Engineer: The target is an NYN domain-containing protein: MTNEPVTMFKQRMGIFVDVQNMFYSAKALHQSKIDYSKLLQAAVENRDLIRAVAYAVHKPDVDQSGFTDALKRLGYEIKTKELRLRPDGTAKGDWDMGIAIDTIAIAPKLDTIVLVSGDGDFVPLVEMLKAHGCRVEVVSFRKSTAVELVEASTKYTAIEESMLFKEKKFAKNDTNS

The starting minibinder is: RRRFRRLLELYEAGDYDEARRLGRRYSEEPDDDDDDEDIKDLAKLIAEWAELARKRARRREDQ

Predicted complex (target, then binder):
């Protein structure tokens, strides 16, 4: 007697975290830091985690090693860019293209891609990955998430208080993590 | 960034020939606002996916 559905195969999934988007959203909305262990558990849900990548931007003179070391202990691969100023004075240092490159390259090996960002610029990426046959799930703070990104996702999960540290608050001089 | 979004939008809409042409143009005409290595990598991936999509569409004699 089989009582296990055809879904006994675990979905092969990857999680891709836009750290800068999450940092600014968490600081602006909750003044509490994200508990990335709880976020990872909520996103994985008994699936086969093939890859976890966190994309961070390093500001000069900011030591984020404690944050990145903590993510590494959870199993995240860390990718870091240096923040740079453009000739017109605007800051250069986002991961939009790098996240797109990585997710497109690995999509044939995954059933599900979890994108941790609220940035609506990802809508075309989400649609492209879905057209390839992936489920594309989005995790972010609802209030800072583009409606079109929520609508494009296969599944949307709002980050709630249960995924935030109650005792780790942003200080005025926090710049990452 | 805008180039990033434009390439993906063309591919998502099924405009594979235009996505390939624009990706090639972006690769040949880098912009100070773009990460030159990233736009080249993305354009290459888009071109590869677009070519595969076109071959699937032509595999059956559709005439």

Analyst: All structures and binding outcomes here are computed predictions, not laboratory measurements.

Engineer: What happens with F4R/Y11L/D38E/L42A?

Analyst: The modelled interface deteriorates sharply, leaving no reliable pose. In the starting binder, Phe4 rests on target Asp96, Met97 and Asp121, Tyr11 on Met128, and Leu42 on Ile101, while Asp38 pairs with Lys81. Charging one hydrophobic position and shrinking others may strip away packing, but no single substitution can be blamed.

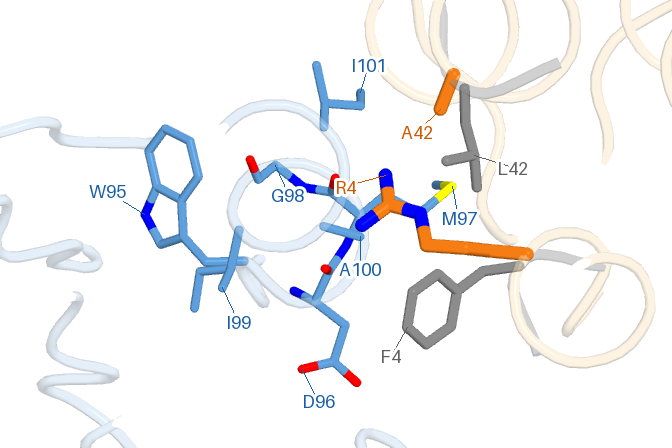
F4R/L42A laid onto the earlier pose near target Asp96, Met97 and Ile101, with old side chains gray, new ones orange and target residues blue. Here and below, any dashes link polar atoms that lie close in one sampled model; the text follows the consensus of the predictions, so the two can differ.

Engineer: And L42F alone?

Analyst: It is predicted to diminish binding severely. Leu42, on the binder's third helix, packs against target Ile101; with phenylalanine, no dependable placement emerges. Both are hydrophobic, so the site probably selects for shape.

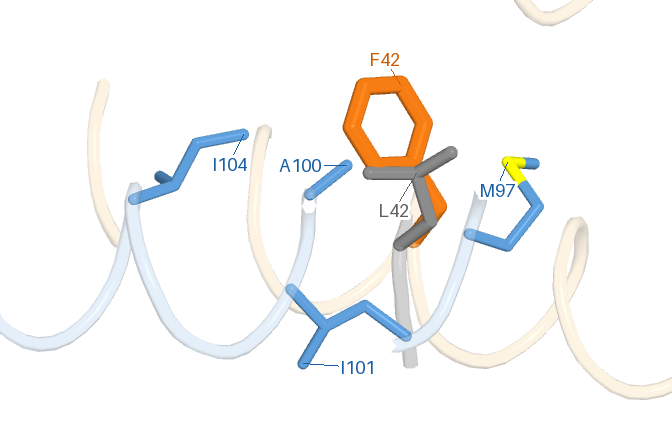
L42F beside target Met97, Ala100, Ile101 and Ile104.

Engineer: How about E18R/P30G/A50P?

Analyst: This mutant is predicted to destabilize the complex greatly, and its pose is uncertain. None of these binder positions steadily touches the target, so contacts don't explain it. Proline could disrupt the third helix, though the charge reversal and more flexible loop may also contribute.

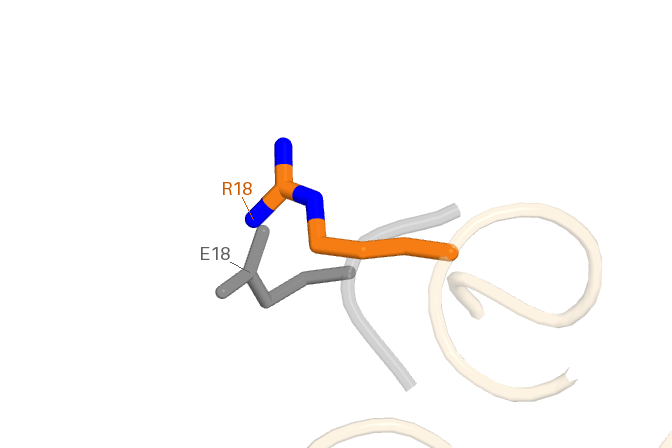
E18R, with no target residue close enough to draw.

Engineer: What does E12N/D38M/L45W/I46F do?

Analyst: The modelled interface deteriorates badly, with no settled arrangement. Binder Glu12 sheds a charge that sits awkwardly near target Glu127, but Met38 cannot form Asp38's salt bridge to Lys81. Large rings also replace binder Leu45, against target Ile101 and Ile104, and Ile46, against Met128, possibly crowding the helix away.

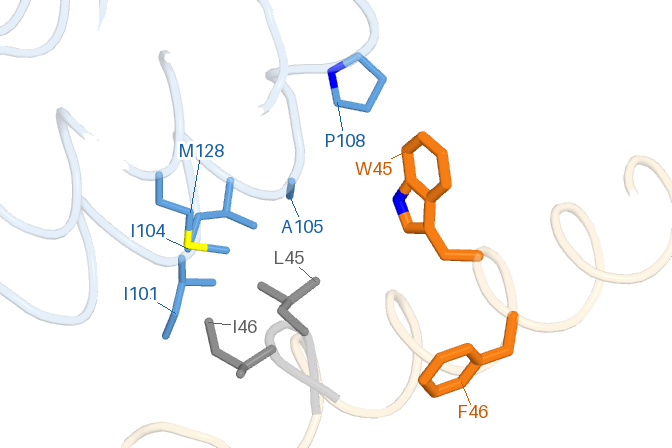
L45W/I46F overlaid on the earlier pose near target Ile101, Ile104 and Met128.

Engineer: What about E9Y/D34E/L42Y?

Analyst: Predicted binding diminishes steeply, and the binder finds no convincing position. Beforehand, its Glu9 touches target Pro124, Asp34 makes a backbone hydrogen bond with Lys92, and Leu42 meets Ile101. Tyrosine may fit as poorly as phenylalanine at 42, though it isn't isolated here.

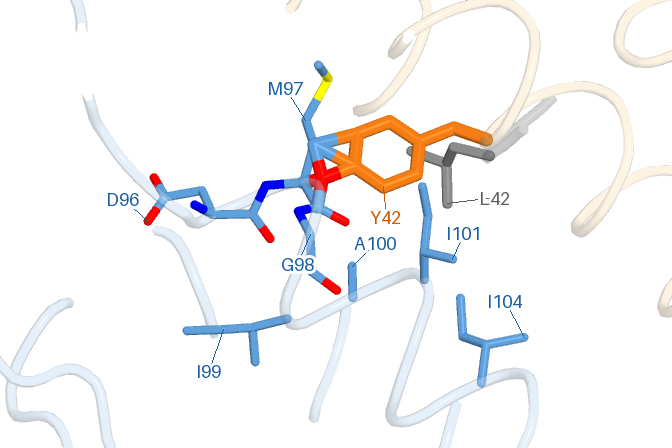
L42Y near target Met97, Ala100 and Ile101.

Engineer: And D38E by itself?

Analyst: The modelled interface improves, making this the working design. Like aspartate, binder Glu38 forms a salt bridge with target Lys81 and packs against Met97 and Ile101. Elsewhere, binder Phe4 loses touch with Asp121. The contacts offer no clear cause, but the longer side chain may reach the lysine more comfortably.

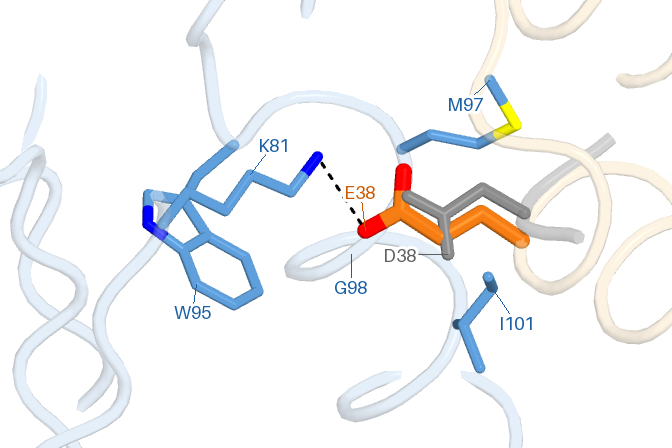
D38E with target Lys81, Met97 and Ile101.

Engineer: Building on that, what about F4G/E12L/D33H?

Analyst: It is predicted to destabilize the complex severely, leaving the pose unresolved. Glycine removes the binder's Phe4 ring from target Asp96, Met97 and Ala100, and tends to loosen helices. That seems a likely cost, but Glu12 beside target Glu127 changes too, as does Asp33, which only grazes Arg86 and Lys92.

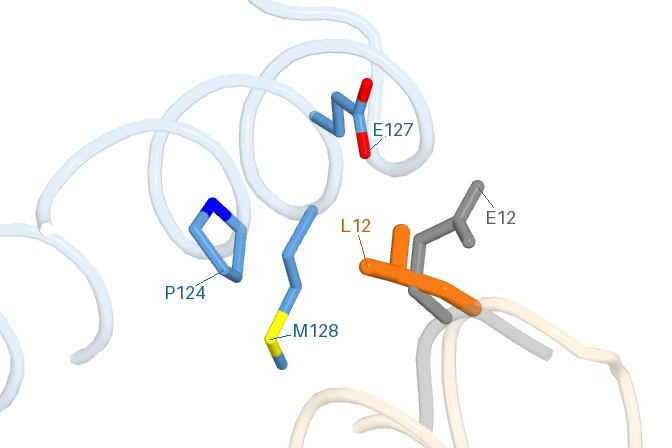
E12L near target Pro124, Glu127 and Met128.

Engineer: How does Y11G/L42E/L45F fare?

Analyst: The modelled interface deteriorates drastically, with no trustworthy pose. Binder Tyr11 gives up the ring lying on target Met128, a charge replaces Leu42 against Met97 and Ile101, and a ring replaces Leu45 against Ile101, Ile104 and Ala105. Any of these could upset the hydrophobic packing.

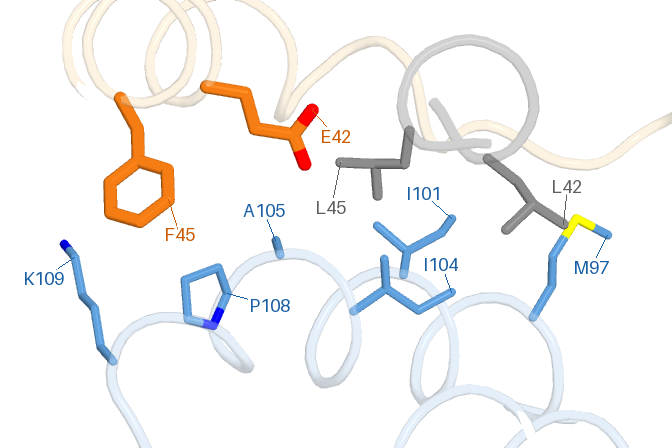
L42E/L45F superimposed on the earlier pose near target Met97, Ile101 and Ile104.

Engineer: What about L8V?

Analyst: It is predicted to diminish binding greatly. Leu8, in the binder's first helix, packs against target Pro124 and Leu125, while the valine mutant has no reliable placement. Valine is shorter and branches next to the backbone, so it may both reach less far and suit the helix less.

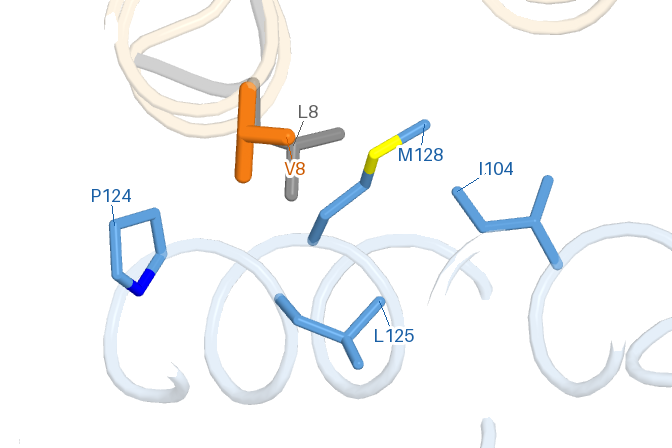
L8V laid onto the earlier pose near target Pro124, Leu125 and Met128.

Engineer: And F4M?

Analyst: This one is predicted to boost binding and is carried forward. Binder Met4 keeps phenylalanine's contacts with target Asp96 and Met97, though not Ala100, and binder Arg1 gains salt bridges to Asp119 and Asp121. A flexible hydrophobic side chain may let this end of the binder settle more favorably.

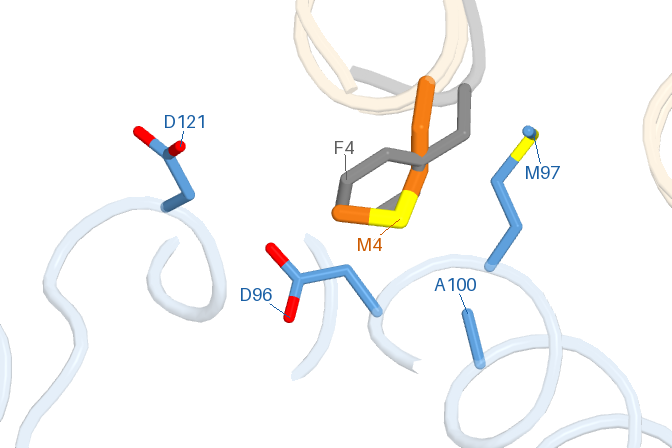
F4M beside target Asp96, Met97, Ala100 and Asp121.

Engineer: What comes of R1H/D36E/E61A?

Analyst: The modelled interface improves, so the working design takes all three. Binder Arg1's salt bridges to target Asp96, Asp119 and Asp121 give way to His1's backbone hydrogen bonds with Asp96 and Asp121, plus packing on Met97. Binder Asp34 loses its Met97 contact. Positions 36 and 61 have no steady target contact before or after but could act indirectly, so the credit stays unassigned. Those salt bridges appear dispensable.

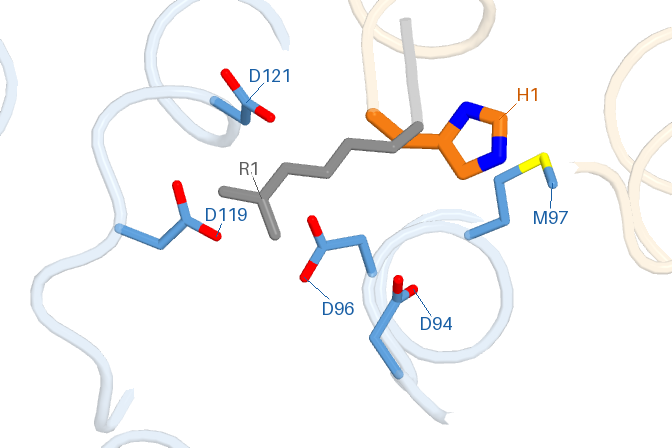
R1H among target Asp96, Met97, Asp119 and Asp121.

Engineer: What about E12A/I39M/D41E/W49V?

Analyst: Together they are predicted to stabilize the complex, and all are kept. Binder Ala12 still touches target Glu127, without the like charge. Met39 preserves the contact with target Met97, and Glu41 that with Ile101. Binder Trp49 covers target Ile104, Ala107, Met128 and His132, whereas Val49 barely reaches that patch.

Elsewhere, binder His1 gains a hydrogen bond to target Asp94 and Leu8 reaches Met128, while Glu9 eases off Pro124 and the loop's Asp32 and Asp33 lose bonds to Lys92 and Arg86, respectively. Less repulsion and less bulk could both help, but neither is isolated.

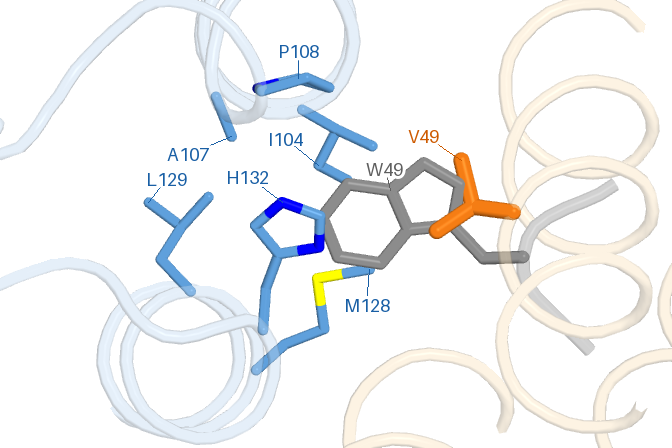
W49V near target Ile104, Met128 and His132.

Engineer: What does A12R do?

Analyst: The modelled interface deteriorates sharply. Binder Arg12 keeps alanine's contact with target Glu127 and adds a salt bridge, yet binder Tyr11 loses target His132, Asp34 loses Lys92, and Ile46 loses Ile104. Accommodating the long side chain may cost more than the charge pair returns.

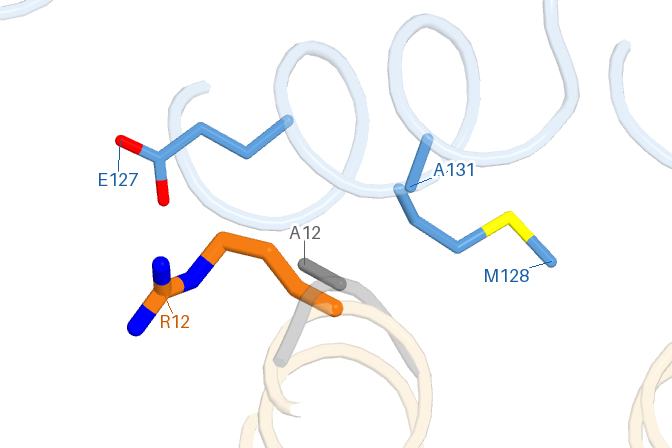
A12R with target Glu127, Met128 and Ala131.

Engineer: And A12F?

Analyst: Predicted binding diminishes greatly. Binder Phe12 touches target Glu127 just as alanine does, so the contacts don't explain the drop. Taken with arginine, it suggests little room for bulk here.

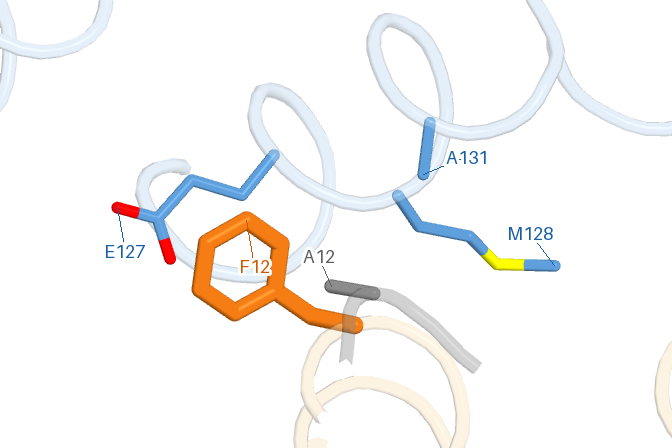
A12F beside target Glu127, Met128 and Ala131.

Engineer: How about R5K/L8M/L42N?

Analyst: It is predicted to destabilize the complex heavily, and the binder adopts a different pose. Its Lys5 keeps target Pro124 but lacks Arg5's salt bridge to Asp121, while Met8 adds Ile104 to leucine's contacts. Binder Asn42 leaves Ala100 and Ile101 for Leu83 and Ala91, hydrogen bonding to the latter's backbone. A polar residue may be unable to anchor the hydrophobic patch, though the other substitutions could contribute.

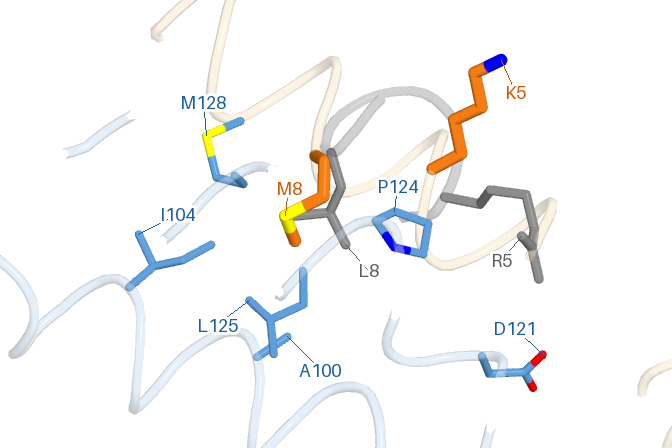
R5K/L8M near target Ile104, Asp121, Pro124 and Leu125.

Engineer: What happens with E9R/D31A/D35E?

Analyst: The modelled interface improves, and this becomes the working design. Binder Arg9 packs against target Pro124, which Glu9 only brushes. Binder Glu35 keeps aspartate's Met97 contact but switches its salt bridge from target Lys92 to Arg86, and binder Asp34 also loses Lys92. Position 31 remains without steady contact. Longer reach at 9 or 35 may help, but their effects can't be separated.

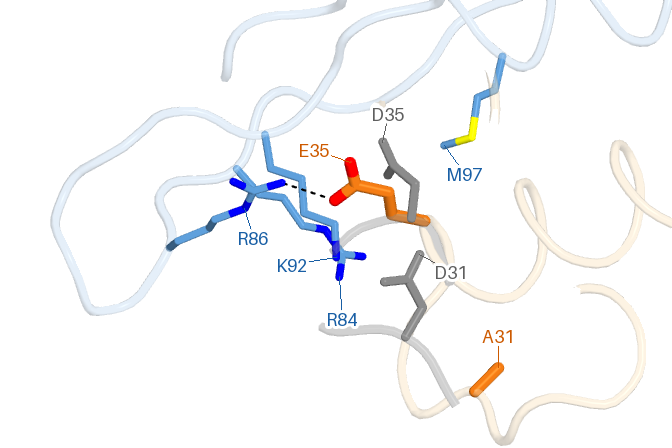
D31A/D35E near target Arg86, Lys92 and Met97.

Engineer: And L8I?

Analyst: It is predicted to diminish binding. Binder Ile8 meets target Pro124, Leu125 and Met128, as leucine does; binder Val49 gains Ile104, but Tyr11 loses His132. Isoleucine shares valine's branching near the backbone, which may fit poorly here, while its extra carbon could explain the milder loss.

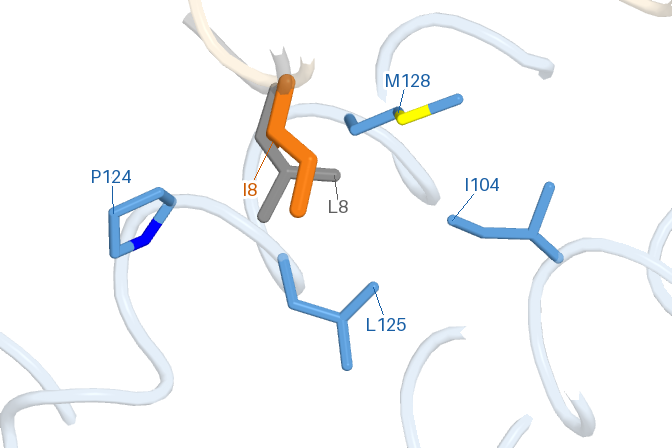
L8I against target Pro124, Leu125 and Met128.

Engineer: Which design comes out best overall?

Analyst: The working design, carrying R1H/F4M/E9R/E12A/D31A/D35E/D36E/D38E/I39M/D41E/W49V/E61A. Its modelled interface improves greatly over the start and is predicted with confidence.

Its sequence is: HRRMRRLLRLYAAGDYDEARRLGRRYSEEPADDDEEEEMKELAKLIAEVAELARKRARRRADQ

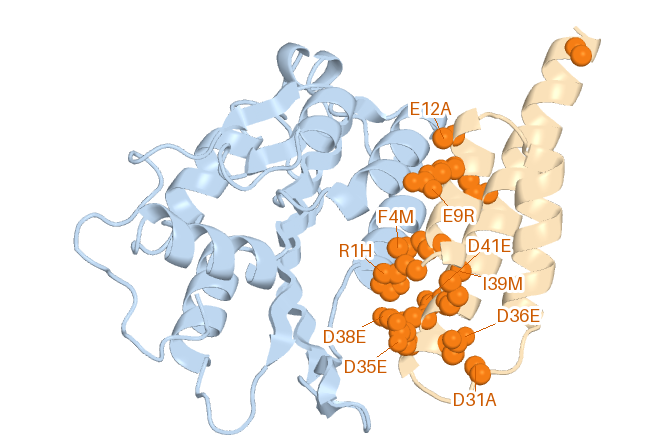
The final complex, with the target pale blue, the binder pale orange and side chains differing from the start as orange spheres.

Engineer: So what does this target want from a binder?

Analyst: The predictions favor moderately sized hydrophobic side chains on the binder's first and third helices. Met4 and Met39 cover target Met97, Leu8 meets Pro124, Leu125 and Met128, and Leu42, Leu45 and Ile46 span Ala100, Ile101, Ile104 and Ala105. Binder Tyr11 lies across target Met128, Ala131 and His132, while position 12 does best small and neutral beside Glu127.

Around that core, binder acids meet target bases: Glu38 with Lys81, Glu35 with Arg86, and Asp33 with Lys92. Binder His1 hydrogen bonds to target Asp94, and Arg5 and Arg9 rest on Pro124. Among the retained substitutions, only F4M and D38E have individual support.

The predictions argue against valine or isoleucine at binder position 8, bulk at 12 even with a salt bridge, and phenylalanine at 42. Combined mutants also caution, less conclusively, against polar residues at 42, rings at 45 and 46, and glycine or proline within the helices.